User: The target is the putative HTH-type transcriptional regulator YezE, from Chloroflexota.

Target sequence: MARPKEFNRDQVLEKAMGLFWEKGYDGSSVEDLVQCTGIGRGSLYDTFGDKHALYLAALDRYMSASSGPLTALQRYEGPFRDALRDFFEGRIEEAFSGPTRHGCFMVNAGIELAPHDSEVAAKVQAGLDETEEAFYHVLIKAQATGELSWKSDSHRLARFLLNTLLGIRVLSRAHPDRQMLQDIVETALATLG

Starting minibinder: MFSEKDQKRGQRIIKDAYKFIEEEKPDKEEAKKFLKKKFKEFLDNDEKSELYDKVIDVYYKMR

Folding the sequences together gives this model.
């Protein structure tokens, strides 16, 4: 008589996410996933489907876990430039913390897979849209309070801030330099007027 | 652009509108009227009506 599975689905997914984040999709074999998660190949397939489905679930988990900083940005009480500075400096601190610095999983997924994987492309696009919308919300509130000119194009500025964030995440992986990243943040904030 | 004093008053007006939404549970059009009325009383003009609508629209979408 077979015993019930004795593993935590969320913990297994977290470990798989860590491996995919470190090695990418193509760099992670099913054997690597078995070793990393500590559950057998059959249990992985029964629980998540195939490697691709597991990767999509891992990407969803990453994006869900990233919502805290965006929420904090939107709830910030004080001048909007200070809210944005705090947000971006938090992203810079993430780049210099922890023993495994692999950049942004969403950006990495986009670069590796999105040109030829429509499901990954759709998830990455959704994450980019959510982030851009959070910036837009901050900017239109700033316009309403008179902190930012009401004539400013908040949609264009939100797109610019998204680009700035993605650039910081790419540069943080490639050649992290705290002063360089801080210079970028201050220049971006100065552009807001 | 507003003076710092006027910016803080604008911030309080938006905070009051969000509180109104969470406590009184108006429909979206009532919330828009509330915010526009408060800014009209503050600024003595109607010039930014569309901006105030957007503030409410985005709040409902993101809350």
């Amino acid at each position: 008589m077979a015993r019930p599975k004795e593993f935590n689905r969320d913990q297994v997914l977290e470990k798989a996410m860590g491996l995919f984040w470190e090695k990418g999709y193509d760099g992670s074999s099913v054997e690597d996933l078995v070793q990393c998660t500590g559950i057998g190949r059959g249990s992985l397939y029964d629980t998540f489907g195939d490697k691709h489905a597991l990767y999509l679930a891992a990407l969803d988990r990453y994006m869900s876990a990233s919502s805290g900083p965006l929420t904090a940005l939107q709830r910030y009480e004080g001048p909007f430039r200070d809210a944005l500075r705090d947000f971006f400096e938090g992203r810079i601190e993430e780049a210099f913390s922890g023993p495994t610095r692999h950049g942004c999983f969403m950006v990495n997924a986009g670069i590796e897979l999105a040109p030829h994987d429509s499901e990954v492309a759709a998830k990455v696009q959704a994450g980019l849209d959510e982030t851009e919308e959070a910036f837009y919300h901050v900017l239109i509130k700033a316009q309403a309070t008179g902190e930012l000119s009401w004539k400013s194009d908040s949609h264009r500025l939100a797109r610019f801030l998204l680009n700035t964030l993605l650039g910081i995440r790419v540069l943080s992986r490639a050649h992290p330099d705290r002063q360089m990243l801080q210079d970028i943040v201050e220049t971006a904030l100065a552009t807001l007027g | 652009m507003f003076s710092e004093k006027d910016q803080k008053r604008g911030q309080r007006i938006i905070k009051d509108a969000y509180k109104f939404i969470e406590e009184e549970k108006p429909d979206k059009e009532e919330a828009k009227k509330f915010l526009k009325k408060k800014f009209k009383e503050f600024l003595d003009n109607d010039e930014k009506s569309e901006l105030y609508d957007k503030v409410i629209d985005v709040y409902y979408k993101m809350r």

Expert: All structures and outcomes here are computed predictions, untested by experiment.

User: Quick sanity check on Tyr52Leu/Val58Asn in the binder: gain, loss, or wash?

Expert: A predicted loss, so the starting design remains the parent. In its third helix, Tyr52 rests on target Ala144, and Val58 on target Tyr136, His137 and Ile140. The variant cannot be placed reliably. Polar asparagine may suit that largely nonpolar patch poorly, but either substitution could be responsible.

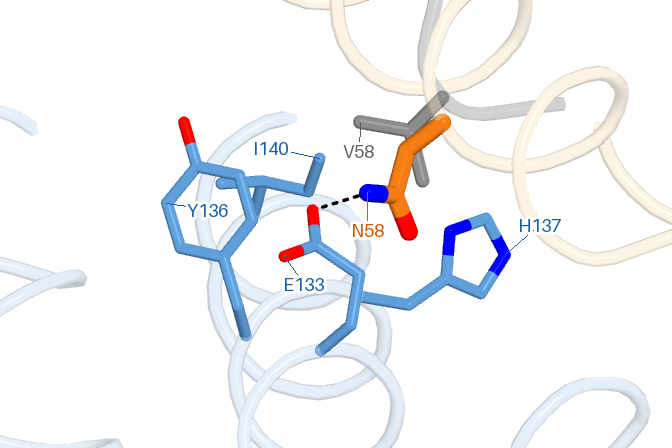
Val58Asn beside target Glu133, Tyr136, His137 and Ile140, with the old side chain gray, the new one orange and target residues blue. These views use one predicted model apiece and draw its polar contacts as dashes; a bond that most other predictions lack is treated as absent in the text.

User: Does Tyr18His/Lys61Ala give stronger binding than the parent?

Expert: No, predicted binding weakens sharply, and the pair is dropped. The parent's Tyr18, in helix 1, hydrogen-bonds to target His137 and lies against target Lys141, while its Lys61, in helix 3, forms a salt bridge with target Glu133. Histidine is shorter and alanine uncharged, so both links may suffer, though the variant's pose is uncertain.

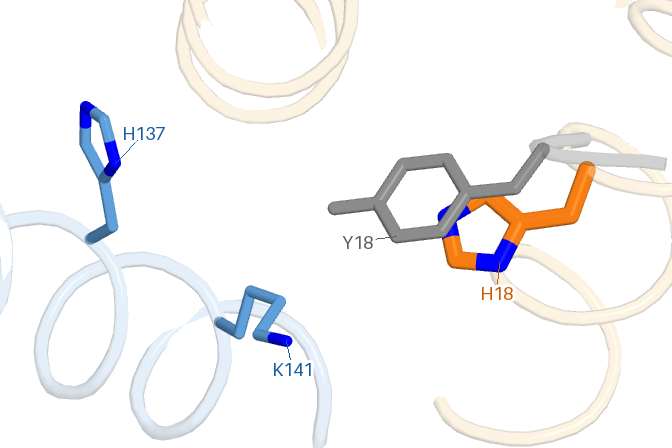
Tyr18His with target His137 and Lys141.

User: Evaluate Tyr59Phe against the parent.

Expert: It probably underperforms by a wide margin and is not kept. Binder Tyr59, in helix 3, only grazes target His137, yet removing its hydroxyl leaves no dependable pose. That faint contact doesn't explain the loss.

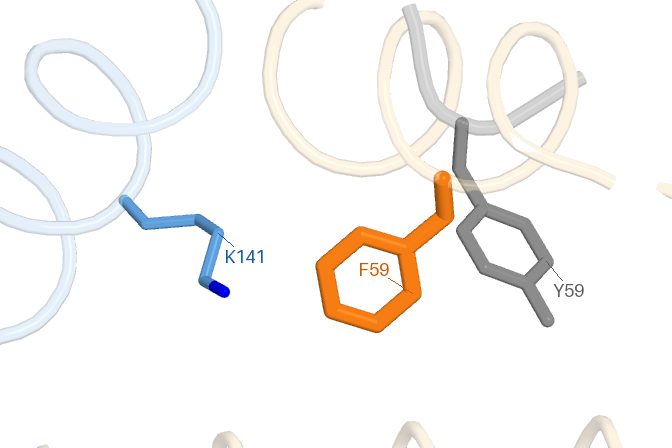
Tyr59Phe with target Lys141.

User: Would Gln11Arg make the binder better?

Expert: Probably, yes. In binder helix 1, Gln11 touches target Thr145 and hydrogen-bonds to target Glu147. Arginine contacts both, forms a salt bridge with the glutamate and reaches the target's loop at Gly78 and Pro79. Its length and positive charge plausibly account for the gain. This variant becomes the parent.

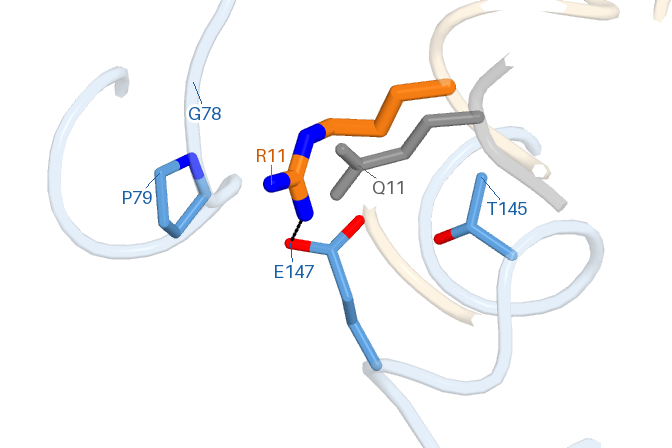
Gln11Arg with target Gly78, Pro79, Thr145 and Glu147.

User: Characterise the effect of Gly10Ala on binding.

Expert: Strongly unfavourable in the prediction, so glycine stays. Binder Gly10, in helix 1, just brushes target Thr145, and the alanine variant has no trustworthy placement. There may be too little room for even a methyl group.

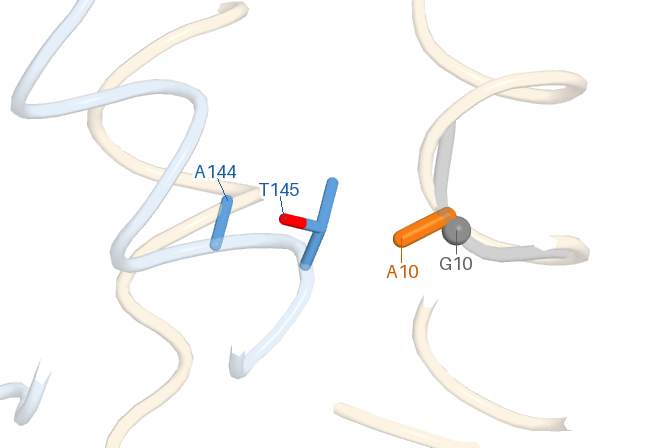
Gly10Ala laid onto the parent's pose, near target Ala144 and Thr145.

User: What is the expected binding outcome of Arg11Trp/Val58His?

Expert: Probably diminished binding, and the parent stands. Binder Trp11 touches target Lys141 and Thr145 and hydrogen-bonds to Glu147, but lacks the salt bridge and the reach to target Gly78 and Pro79. Where binder Val58 meets target Glu133, Tyr136, His137 and Ile140, histidine retains only His137. Either loss could matter.

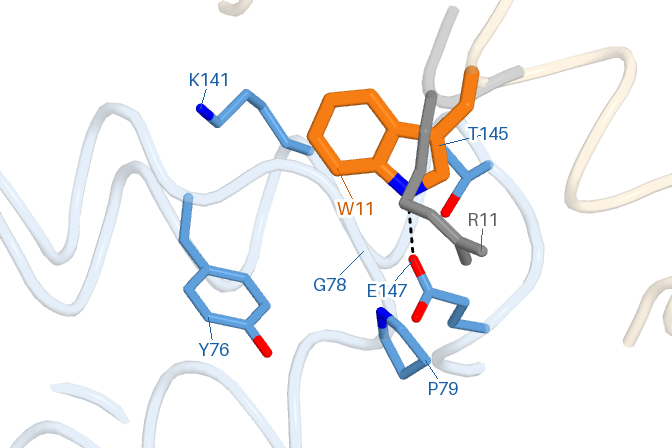
Arg11Trp with target Gly78, Pro79, Lys141, Thr145 and Glu147.

User: Quick check on Ile14Ser: gain, loss, or wash?

Expert: A computed loss, so isoleucine stays. From binder helix 1, Ile14 presses against target Lys141, whereas serine only skims that residue and target Thr145. Binder Val55 also loses target Lys141, and binder Met1 loses target Glu147. A small polar group probably covers the lysine's hydrocarbon stem less well.

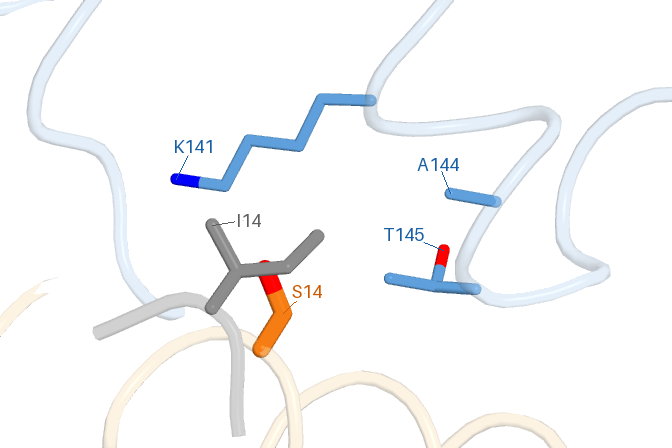
Ile14Ser with target Lys141, Ala144 and Thr145.

User: Does Lys48Leu bring stronger binding than the parent's?

Expert: No, predicted binding is about the same, and lysine is retained. Either side chain in this binder loop leans on target Trp150, suggesting that the contact doesn't depend on charge.

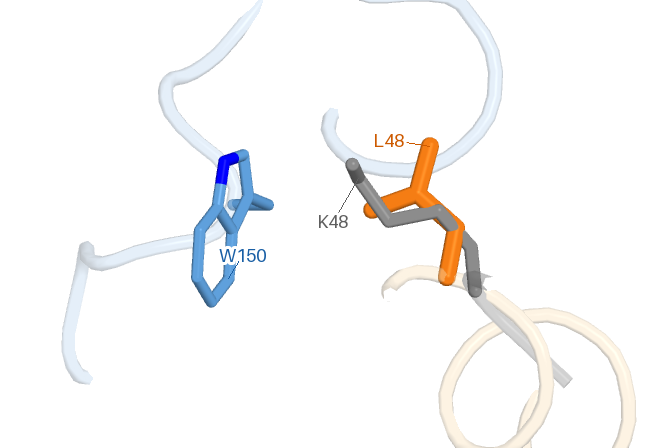
Lys48Leu with target Trp150.

User: Evaluate how Phe2Tyr/Val58Leu compares with the parent.

Expert: It probably falls far short and is set aside. Phe2, in the binder's opening loop, sits against target Thr145 and Gly146, with a backbone-to-backbone hydrogen bond to the latter. The variant adds a hydroxyl there and enlarges binder residue 58, beside target Tyr136 and Ile140. No reliable pose emerges, and the two effects can't be separated.

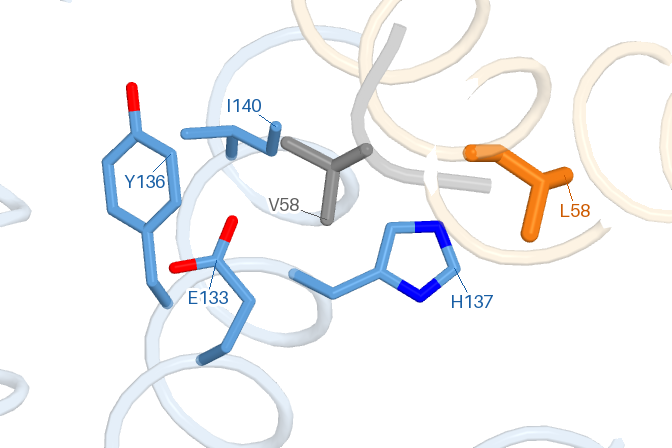
Val58Leu laid onto the parent's pose, with target Glu133, Tyr136, His137 and Ile140.

User: Would Gln7Ser/Arg11Thr improve the binder?

Expert: Probably not; it looks much worse and is discarded. The parent's Gln7 and Arg11 both reach from helix 1 to target Glu147. Shorter side chains may not span that gap, and threonine cannot form the salt bridge, but the variant's placement is too uncertain to confirm this.

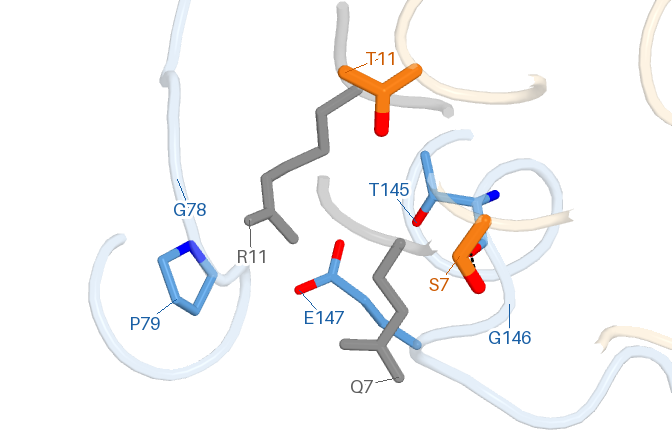
Gln7Ser/Arg11Thr with target Gly78, Pro79, Thr145, Gly146 and Glu147.

User: Characterise how Lys48Phe affects binding.

Expert: Neutral: modelled binding is essentially unaltered, so the parent stays. Phenylalanine lies against target Trp150 as lysine does, while binder Phe39 loses touch with target Ala144. An aromatic partner for the tryptophan brings no evident advantage.

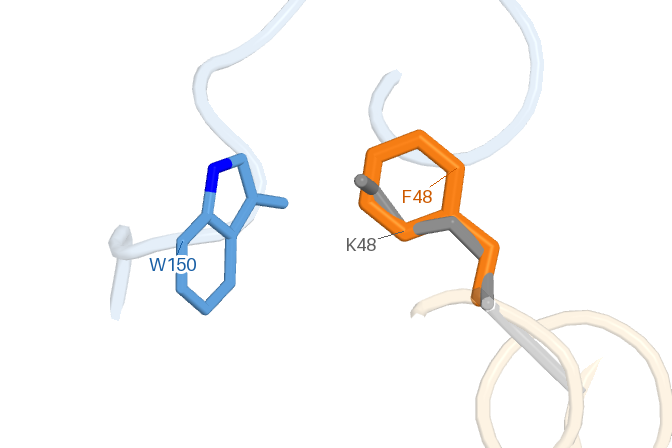
Lys48Phe with target Trp150.

User: What binding outcome is expected for Ile14Tyr/Val58Leu?

Expert: Probably greatly diminished binding, so the pair is dropped. Binder Tyr14 keeps target Lys141 and adds Ala144 and Thr145, but binder Leu58 misses target Ile140. Binder Tyr18 also loses its hydrogen bond and packing with target His137, and binder Phe39 leaves target Ala144. The added bulk may shift how the helices sit.

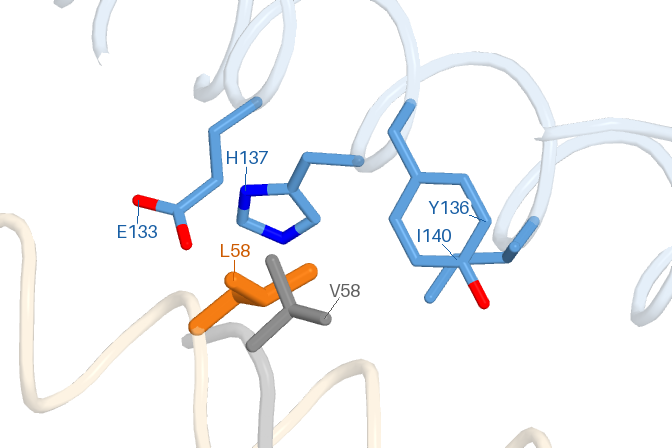
Val58Leu with target Glu133, Tyr136, His137 and Ile140.

User: Quick sanity check on Tyr59Ser: gain, loss, or wash?

Expert: A predicted wash, and tyrosine stays. In this parent, Tyr59 rests on target His137, which serine scarcely reaches. Since phenylalanine fares badly in the starting design, a hydroxyl may matter more here than a ring.

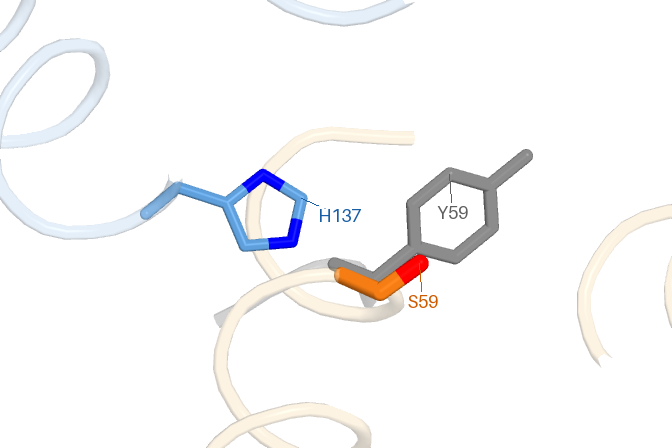
Tyr59Ser with target His137.

User: Does Met1Ala/Leu51Pro strengthen binding relative to the parent?

Expert: No, binding is predicted to weaken, and neither is kept. At the binder's N-terminus, alanine gives up methionine's contact with target Glu147. Binder Leu51 covers target Ile140, Gln143 and Ala144, whereas proline meets target Ala144 and Trp150. Proline might also disturb helix 3, though its effect isn't isolated.

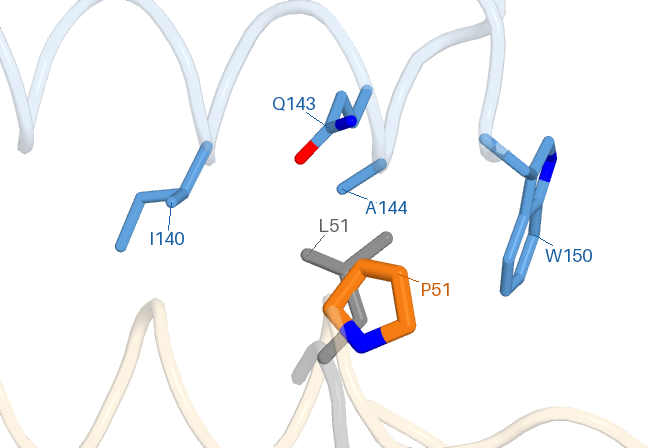
Leu51Pro with target Ile140, Gln143, Ala144 and Trp150.

User: Evaluate Asn45Asp/Val58Leu against the parent.

Expert: It probably outperforms the parent, and it takes over that role. Binder loop residue 45 makes no lasting target contact in either form. Binder Leu58 keeps valine's partners, target Glu133, Tyr136, His137 and Ile140. Nearby, binder Lys54 gains target Ile140, binder Met62 trades target Glu133 and Ala134 for Arg75, and binder Tyr18 stops packing against target His137.

Leucine may reseat helix 3, and aspartate may act through charge or loop shape. Neither earns sole credit, especially as Val58Leu also appears in two much poorer variants.

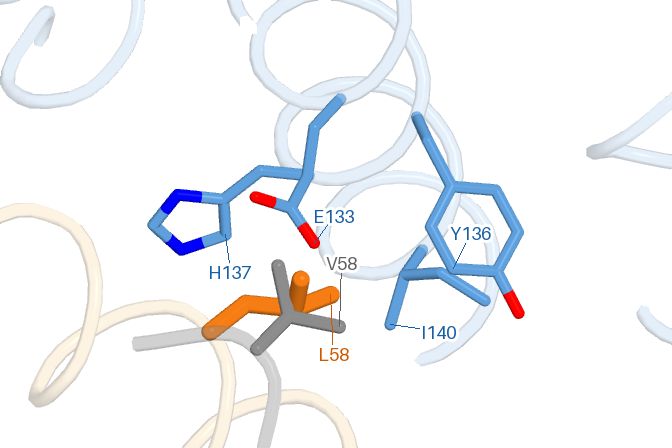
Val58Leu with target Glu133, Tyr136, His137 and Ile140.

User: Would Lys36Arg make the binder better?

Expert: Probably not; it looks unchanged and isn't adopted. The substitution preserves a positive charge in binder helix 2, where neither side chain steadily engages the target.

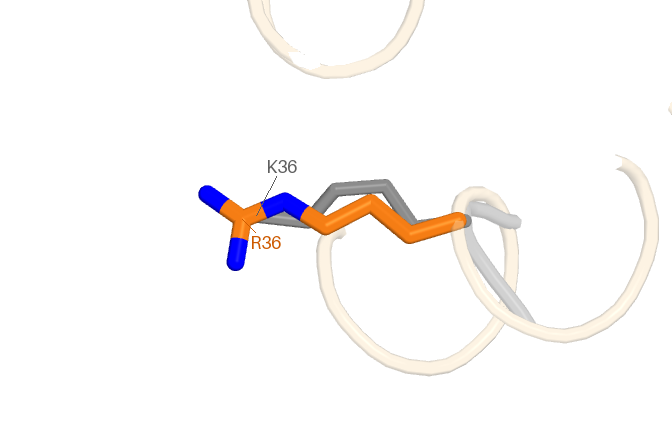
Lys36Arg, with no target residue close enough to draw.

User: Characterise the effect of Ser49Glu on binding.

Expert: Neutral by prediction, so serine remains. Neither residue holds a target contact from this spot at the start of binder helix 3, which may be why the added charge matters little.

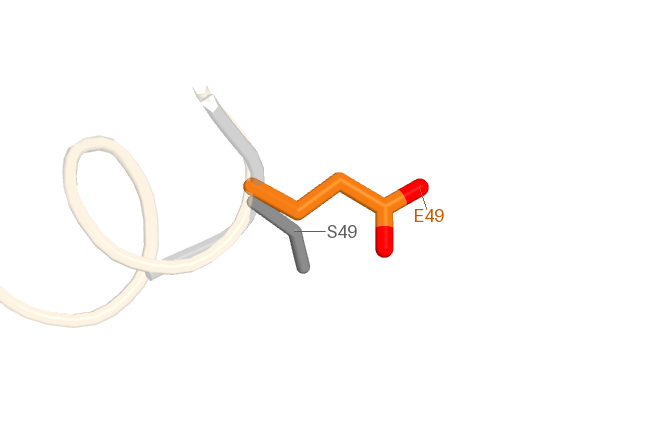
Ser49Glu, with no target residue near enough to show.

User: What is the expected binding outcome of Tyr59Ile?

Expert: Probably diminished binding, so tyrosine is kept. Binder Tyr59 lightly touches target Arg75 and His137, while isoleucine brushes only His137. Binder Tyr18 gains a hydrogen bond to target Lys141, but binder Ile14 loses that lysine and binder Met62 loses target Arg75. This fits a preference for a hydroxyl at binder position 59, though the contacts don't show why.

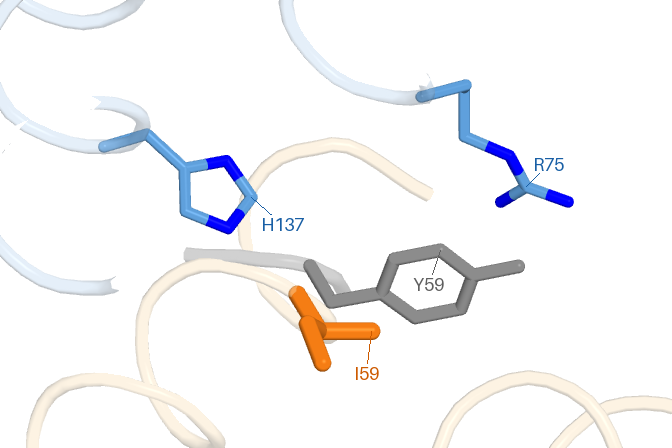
Tyr59Ile with target Arg75 and His137.

User: Which design is best overall?

Expert: The one carrying Gln11Arg/Asn45Asp/Val58Leu. It is predicted to be far better than the start, with a confidently modelled interface.

Final sequence: MFSEKDQKRGRRIIKDAYKFIEEEKPDKEEAKKFLKKKFKEFLDDDEKSELYDKVIDLYYKMR

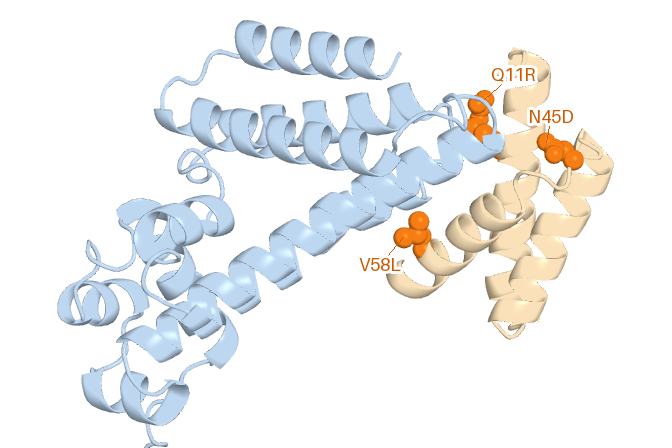
The whole final complex, with the target pale blue, the binder pale orange and the side chains of Gln11Arg/Asn45Asp/Val58Leu as orange spheres.

User: What does this target want from a binder?

Expert: The predictions favour nonpolar packing along the target helix from Glu133 to Thr145, bordered by salt bridges. The clearest preference is for long, positively charged arginine at binder position 11, facing target Glu147. Binder Lys15 and Lys61 likewise pair with target Glu77 and Glu133, though neither is tested alone.

On the binder, Phe2, Ile14, Tyr18, Leu51, Tyr52, Val55 and Leu58 carry much of the packing, with Leu58 favoured only in the variant that also has Asp45. The predictions also prefer glycine at position 10 and, apparently, a hydroxyl-bearing residue at 59, while the substitutions tried at 36, 48 and 49 change little.

They argue against enlarging binder Gly10, shrinking Ile14 to serine, or putting a purely hydrophobic residue at 59. Less certainly, because the evidence comes from paired substitutions, they disfavour polar residues at 58, a bulky ring at 14, proline at 51 and giving up the charge at 11 or 61.